# Nanobody substitutions against a bacterial DUF3006 domain-containing protein

The nanobody covered a two-part surface on its target, a bacterial DUF3006 domain-containing protein. One part was a set of strands bearing acidic and hydrophobic side chains, and the other was a helical face rich in alanine, with leucine and basic residues toward its end. All structures and binding changes described here were computed, and none was measured.

Target sequence: MSQAHRFIIDRHEGDVSVVEIDGHALLDLPRWLLPTGARGDDVLSVTVEAGSERTVITVARDAAATERAKAAGRRAVERLKPKDPGGDLVL

Starting nanobody: DVQLVESGGGLVQAGGSLRLSCAASGFDIRIDYMYWGRQAPGKGREWVSGIVRKTDTTYYADSVKGRFTISRDNAKNTLYLQMNNLKPEDTALYYCARLSLLEPDYEYWGQGTQVTVSS

Predicted structure:
Amino acid sequence: MSQAHRFIIDRHEGDVSVVEIDGHALLDLPRWLLPTGARGDDVLSVTVEAGSERTVITVARDAAATERAKAAGRRAVERLKPKDPGGDLVL
Amino acid sequence: DVQLVESGGGLVQAGGSLRLSCAASGFDIRIDYMYWGRQAPGKGREWVSGIVRKTDTTYYADSVKGRFTISRDNAKNTLYLQMNNLKPEDTALYYCARLSLLEPDYEYWGQGTQVTVSS
């Protein structure tokens, strides 16, 4: 059975990476499970092909998904900022 | 699945205070942009206050700045709105909402909690 997931890297803390799983949960993973070039805010495409004797997990950086998530974040911040002069303007 | 449940509303005299809660389930409240909105009778929805993921950065509508405080308790997975010096014009149905990075056009809302401020 093949399943797809998306991880967003929150941060690396030494040998551990904190990742967001499918927009639902935060999970600590060993850093060696992730592509060596992955960094904070990267979106990773994860596919899982489970068999009776083994499971194959592919974890890959997804540059297009990363850019889409960054654009979504910028749009979300713009929606949170007040239109009035009295609001704080921060990212 | 994602669920947001607001509570803490009620009837209060002008000048009073209330604290609203938004209990989240189905996602970790730390990972998303969260905000409070309100809708008064006969009016459209009004954005009230928001909080940015990863930082303690908060935003407030001009009409509530200095009186309202948004916060979250990560251990309880709950968003709060502390409302002080309430005015009759703050009377509205208050709801919390979530904006997802992975599904940015998908907005999750609670049913809301009624706040009524009497003169």

Residues are numbered sequentially along each chain, without an antibody numbering scheme. Each variant was made from the best design so far, called the reference, and compared with it.

## Round 1

Tyrosine in place of each of the binder's Arg30, Ile31 and Pro104, together with phenylalanine in place of Ile51, was expected to reduce affinity. In CDR1, Arg30 had rested on target Leu26, and Ile31 on target Glu20, Gly23, His24 and Leu26. Pro104 in CDR3 had met target Ala72, while Ile51 in CDR2 only grazed target Leu80. The variant could not be placed reliably, so its contacts offered no explanation, and the starting design remained the reference.

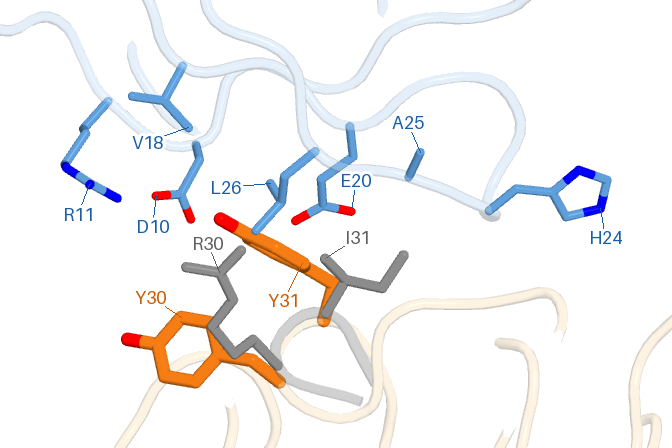
Tyrosine in place of Arg30 and Ile31, overlaid on the earlier pose, with old side chains gray, new ones orange and target residues, including Glu20, His24 and Leu26, blue. Throughout, dashed lines are the polar contacts of just the one model drawn; only those that persist from model to model count as bonds in the text.

## Round 2

On its own, tyrosine in place of the binder's Arg30 was favored by the calculation and carried forward. Both side chains lay against target Leu26, but an aromatic ring may suit that hydrophobic neighbor better than a flexible, charged chain. Elsewhere, binder Ile31 gained contact with target Ala25, and binder Lys54 lost its salt bridge to target Asp41. The setback in round 1 therefore probably involved the other substitutions.

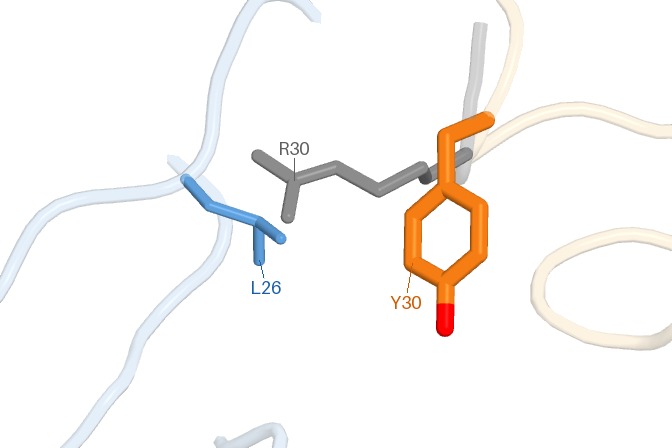
Tyrosine in place of Arg30, beside target Leu26.

## Round 3

The binder received isoleucine in place of Asp28, asparagine in place of Asp32, arginine in place of Lys54 and tyrosine in place of Leu101, a set expected to enhance affinity. All four entered the reference.

In CDR1, position 28 traded a backbone hydrogen bond with target His24 for packing against His24 and Ala25, while position 32 still only brushed target Gly23. In CDR2, Lys54 had formed salt bridges with target Asp10 and Glu20, and arginine reached Asp41 as well. In CDR3, Leu101 had touched target Ile8, Ala69 and Ala72, whereas tyrosine hydrogen-bonded to the Ala69 backbone and lay over Ala72 and Gly73. Arginine's broad charged group plausibly suited the acidic cluster, although this round isolated no single cause.

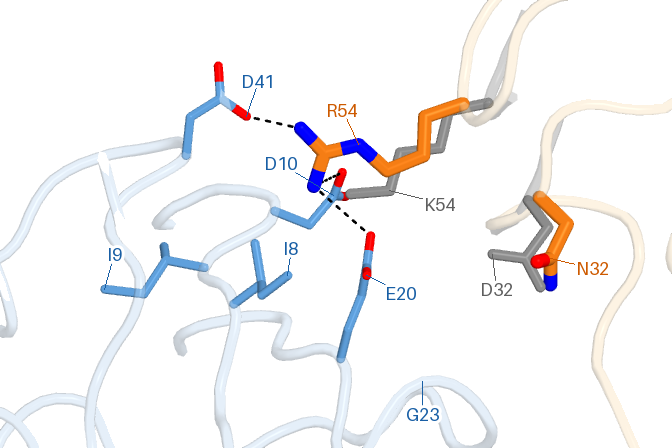
Arginine in place of Lys54 and asparagine in place of Asp32, with target Asp10, Glu20, Gly23 and Asp41.

## Round 4

Glutamate in place of Leu102 in the binder's CDR3 was predicted to be advantageous, and it was kept. Leucine had leaned on target Arg6 and Ala69, but glutamate had no lasting partner. The benefit may have been indirect, since binder Tyr30 gained packing on target Asp10, Trp47 a hydrogen bond to the backbone of target Leu80, and Ser100 a backbone hydrogen bond to target Arg79. Some contacts also disappeared, including the salt bridge from binder Arg54 to target Glu20.

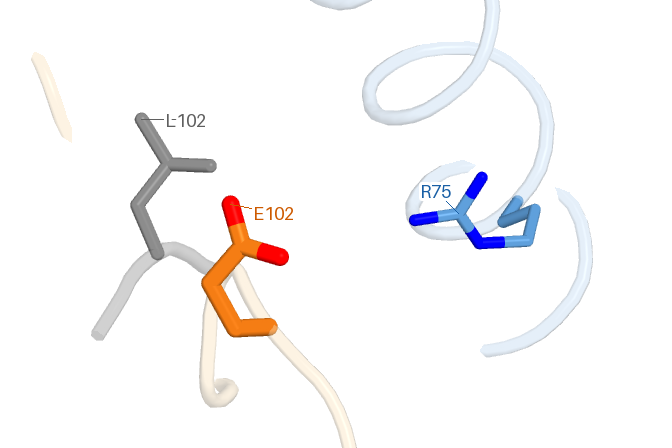
Glutamate in place of Leu102, with the earlier binder overlaid on the new pose and target Arg75 shown.

## Round 5

Arginine in place of Tyr30, lysine in place of Arg54, glycine in place of Tyr101 and glutamate in place of Asp105 were together expected to hurt the binder greatly. Arg30 formed a salt bridge with target Asp10, but gave up tyrosine's packing and sat near the like charge of target Arg11. Lys54 paired with the acidic cluster yet lacked arginine's hydrogen bond to the backbone of target Ile9. Gly101 scarcely reached target Ala72, and the salt bridge to target Arg79 passed from binder position 105 to Glu107. Any of these changes could have contributed, and none was kept.

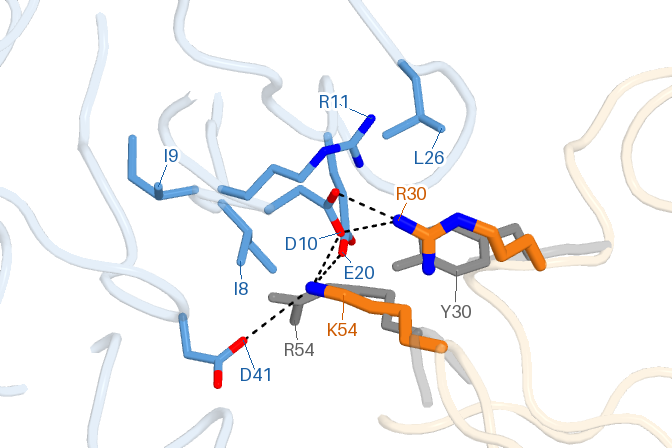
Lysine in place of Arg54 and arginine in place of Tyr30, with target Ile9, Asp10, Arg11, Glu20 and Asp41.

## Round 6

Leucine in place of the binder's Tyr101 was predicted to be tolerated, with essentially no change in affinity. Packing moved along the target helix from Ala72 to Ala76, suggesting that either side chain could cover a small nonpolar patch there. The reference retained tyrosine.

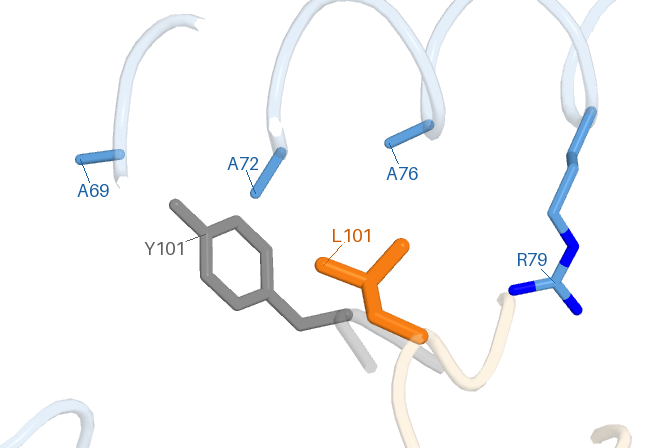
Leucine in place of Tyr101, with target Ala69, Ala72, Ala76 and Arg79.

## Round 7

Histidine in place of the binder's Arg54 was strongly disfavored by the calculation. Arginine had bonded to the backbone of target Ile9 and formed salt bridges with Asp10 and Asp41. Histidine hydrogen-bonded to target Asp10 and Glu20 instead, and binder Tyr30 lost its hold on Asp10. A shorter, mostly neutral side chain was probably a poor match for this acidic patch, and new salt bridges elsewhere did not compensate.

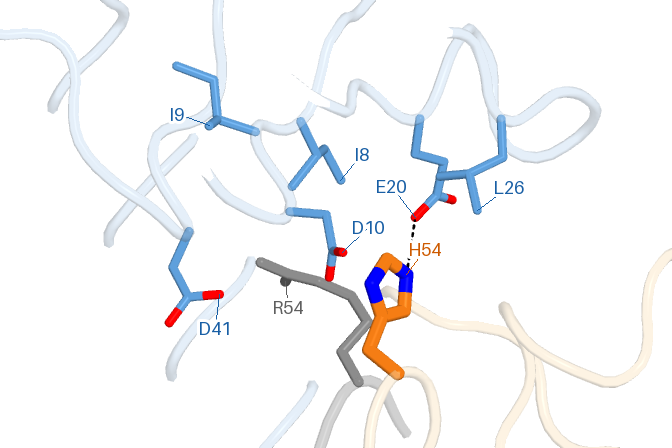
Histidine in place of Arg54, among target Ile9, Asp10, Glu20 and Asp41.

## Round 8

With tryptophan in place of the binder's Glu102, affinity was expected to fall. Where glutamate had made no steady contact, the indole spread across target Arg6, Ile8, Val43, Ala69 and Ala72. However, the CDR1 contacts rearranged, with binder Tyr30 losing target Asp10 and binder Ile31 losing target His24. As in round 4, hydrophobic packing at position 102 seemed to come at a cost elsewhere, and glutamate stayed.

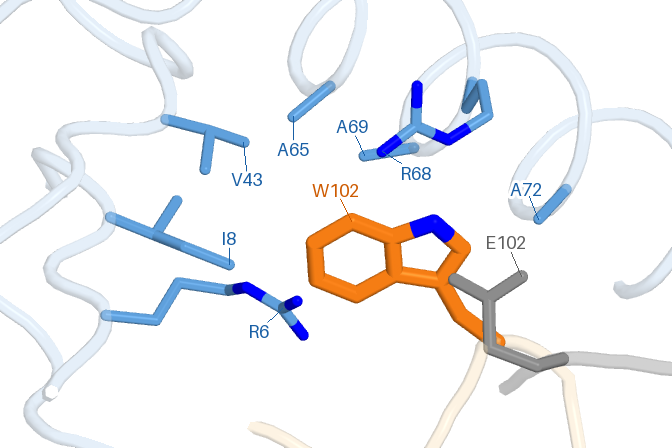
Tryptophan in place of Glu102, with the earlier binder overlaid on the new pose near target Arg6, Ile8, Val43, Ala69 and Ala72.

## Round 9

Leucine in place of Ile31 in the binder's CDR1 was neither favored nor disfavored by the calculation. It preserved contact with target Glu20 and His24 and exchanged Leu26 for Ala25, while binder Ile28 also left Leu26. This site apparently accepted either branching pattern, and isoleucine remained in the reference.

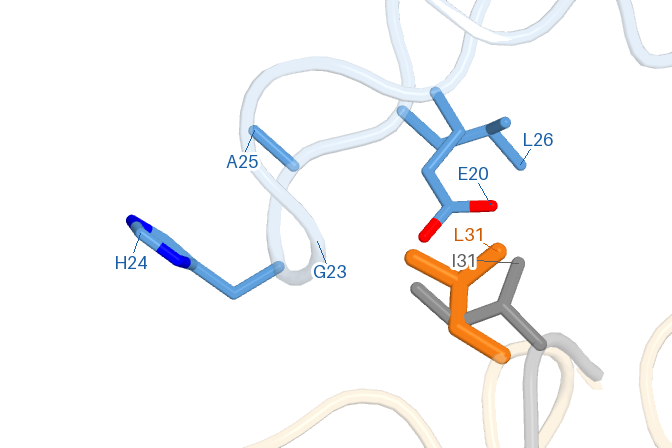
Leucine in place of Ile31, next to target Glu20, His24, Ala25 and Leu26.

## Round 10

A binder with arginine in place of Tyr30, aspartate in place of Tyr33, leucine in place of Tyr101 and leucine in place of Glu102 was expected to have much lower affinity. No dependable pose emerged. In the reference, Tyr30 had engaged target Asp10 and Leu26, Tyr33 target Ala76, and Tyr101 target Ala72. The set reversed the gains of rounds 2 and 4 and put a charge where a ring had met the helix, but these effects could not be separated.

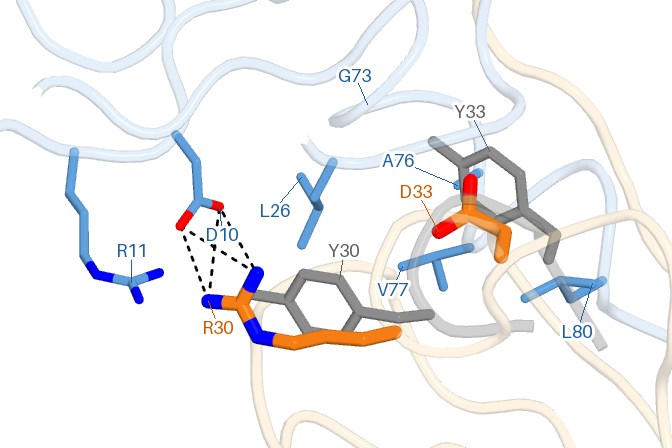
Arginine in place of Tyr30 and aspartate in place of Tyr33, with target Asp10, Arg11, Leu26 and Ala76.

## Round 11

Glutamine in place of Tyr33, isoleucine in place of Tyr35, histidine in place of Arg53 and aspartate in place of Ser100 were predicted to be very damaging to the binder as a group. Gln33 stayed against target Ala76 and added a hydrogen bond to its backbone. The smaller Ile35 largely lost tyrosine's packing on target Leu80 and Leu91, His53 lost the salt bridge to target Glu20, and Asp100 lost the backbone hydrogen bond to target Arg79. The penalty may have reflected losses on both the strands and the helix.

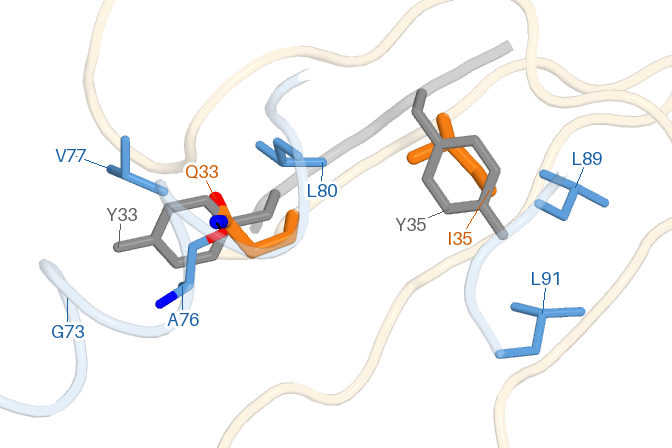
Glutamine in place of Tyr33 and isoleucine in place of Tyr35, with target Ala76, Leu80, Leu89 and Leu91.

## Round 12

Serine in place of Tyr33 in the binder's CDR1 was expected to hurt. Tyrosine had covered target Ala76, whereas serine met target Leu80 in a shifted pose. The ring's bulk may have helped seat the nanobody against the helix, and the reference kept it.

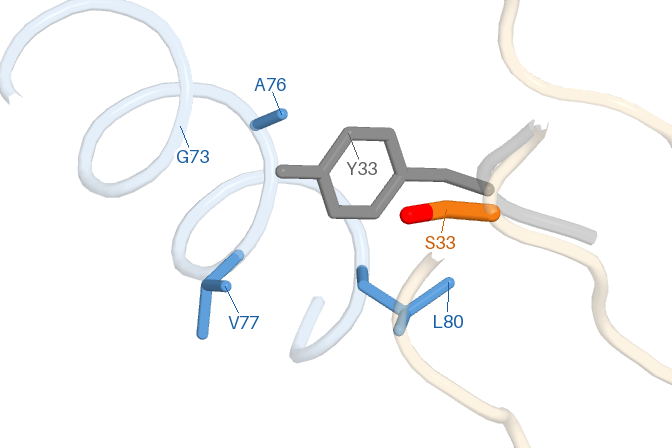
Serine in place of Tyr33, facing target Gly73, Ala76, Val77 and Leu80.

## Round 13

Phenylalanine in place of Gly50 in the binder's CDR2 was expected to reduce affinity sharply. Glycine had been only marginally in contact with target Leu80, and the new ring pressed against target Val77 and Leu89. The nanobody moved, and its Tyr30 lost both target Asp10 and Leu26. There was probably too little room for a ring in the reference pose, so added local packing disturbed the wider interface.

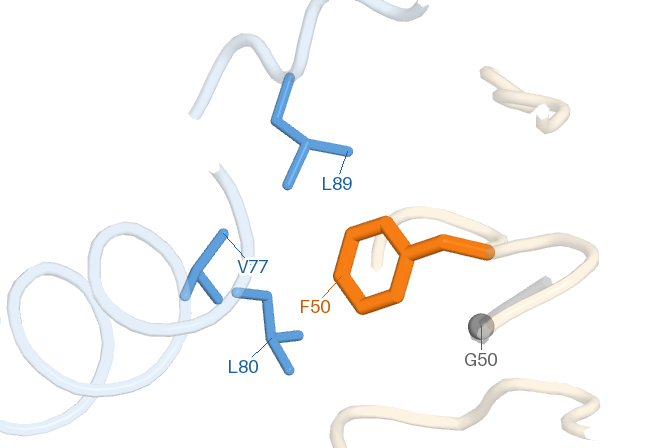
Phenylalanine in place of Gly50, near target Val77, Leu80 and Leu89.

## Round 14

Asparagine in place of Arg53 in the binder's CDR2 was heavily disfavored by the calculation. The salt bridge with target Glu20 vanished, and the shorter, neutral amide found no stable partner. Binder Arg54 picked up Glu20 but lost its bond to the backbone of target Ile9, suggesting that one arginine could not do the work of both.

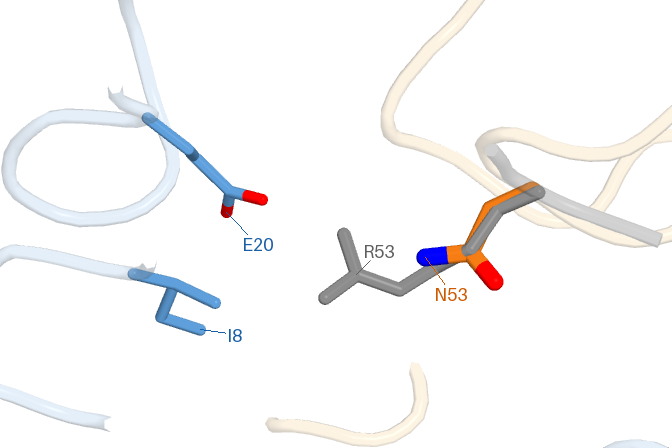
Asparagine in place of Arg53, with target Ile8 and Glu20.

## Round 15

For tryptophan in place of the binder's Tyr30, the predicted damage was large. Tryptophan still hydrogen-bonded to target Asp10 but no longer packed against Asp10 or Leu26, and binder Trp47 lost its bond to the backbone of target Leu80. Aromatic character alone was evidently insufficient, and tyrosine's size and shape probably mattered.

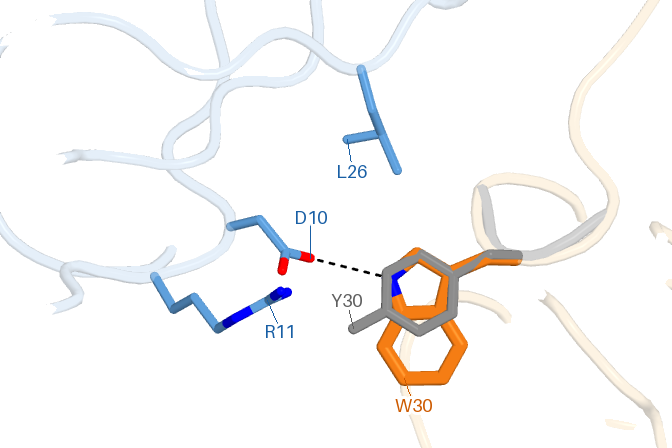
Tryptophan in place of Tyr30, beside target Asp10, Arg11 and Leu26.

## Round 16

Phenylalanine in place of Ile28, tryptophan in place of Tyr59, aspartate in place of Leu99 and leucine in place of Glu107 were jointly expected to reduce the binder's affinity severely. Previously, Ile28 had touched target Ala25 and Leu26, Tyr59 target Val77 and Lys81, and Leu99 target Arg79 and Leu80, while Glu107 skimmed target Leu91. A charge beside Leu80 or crowding by larger rings could have been responsible, but the variant's pose was too uncertain to tell.

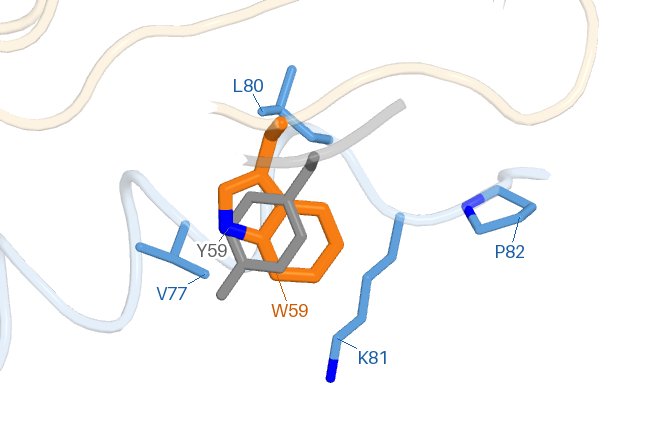
Tryptophan in place of Tyr59, with target Val77, Leu80, Lys81 and Pro82.

## Round 17

The binder took leucine in place of Ile29, glycine in place of Asn32, glycine in place of Arg54 and asparagine in place of Ser100, and the calculation strongly disfavored the result. No trustworthy complex was obtained. Positions 29 and 32 had lacked steady contacts, and Ser100 had bonded to target Arg79 through its backbone. Removing arginine's links to target Ile9, Asp10 and Asp41 was a plausible cause given round 7, though it was not isolated here.

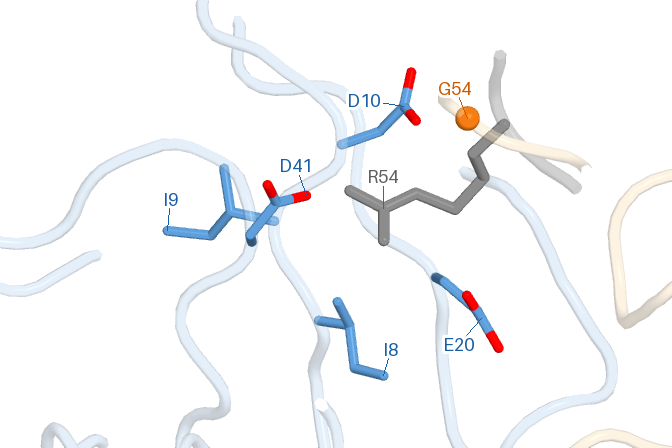
Glycine in place of Arg54, overlaid on the earlier pose near target Ile9, Asp10, Glu20 and Asp41.

## Round 18

Asparagine in place of Ser100 in the binder's CDR3, tried alone, was expected neither to help nor to hurt. The hydrogen bond to target Arg79 persisted, as might be expected of a bond made by the binder's backbone. This pointed to the other substitutions as the likelier source of the loss in round 17. The reference kept serine.

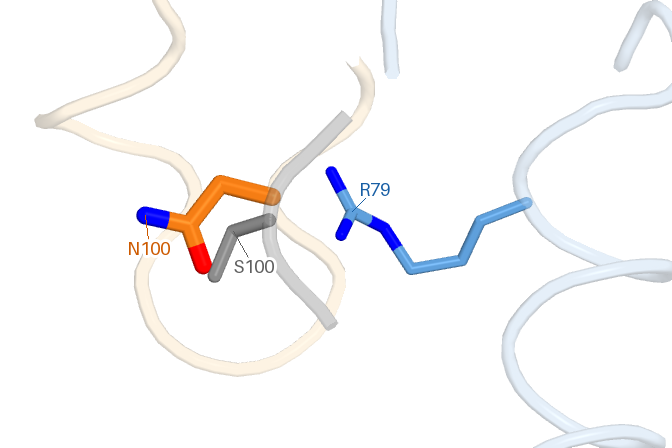
Asparagine in place of Ser100, beside target Arg79.

## The resulting design and the target's preferences

The best design overall was the reference established in round 4. It differed from the start by Ile28, Tyr30, Asn32, Arg54, Tyr101 and Glu102 and was predicted to bind far better, although confidence in its modelled interface was only moderate.

Final nanobody: DVQLVESGGGLVQAGGSLRLSCAASGFIIYINYMYWGRQAPGKGREWVSGIVRRTDTTYYADSVKGRFTISRDNAKNTLYLQMNNLKPEDTALYYCARLSYEEPDYEYWGQGTQVTVSS

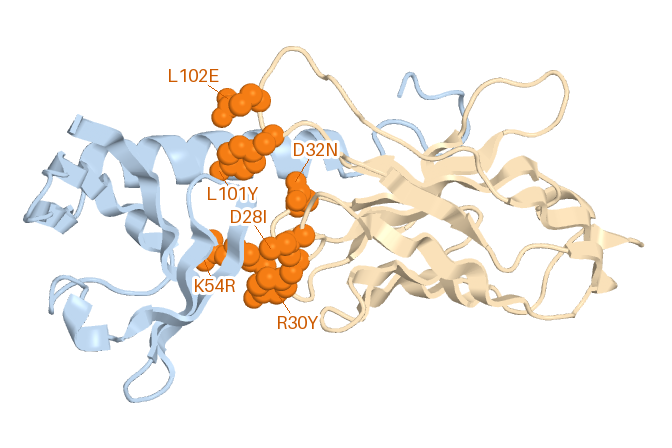
The whole final complex, with the target pale blue, the binder pale orange and side chains that differ from the start as orange spheres.

Against the target's strands, the predictions favored arginine at binder positions 53 and 54, the first pairing with target Glu20 and the second with Asp10, Asp41 and the Ile9 backbone. They preferred tyrosine at binder position 30, spanning target Asp10 and Leu26, and accepted isoleucine or leucine at 31.

Against the helix, they favored tyrosine over serine at binder position 33 and glycine over phenylalanine at 50. Binder Tyr35, Trp47 and Leu99 supplied hydrophobic packing around target Leu80, though none was tested alone. In CDR3, serine or asparagine served at 100 and tyrosine or leucine at 101, while glutamate was preferred at 102.

The predictions argued against shorter, neutral side chains at binder positions 53 and 54, arginine or tryptophan at 30, a bulky ring at 50 and large hydrophobic residues at 102. Extra local packing was disfavored when it came with a weaker modelled hold on the target's strands.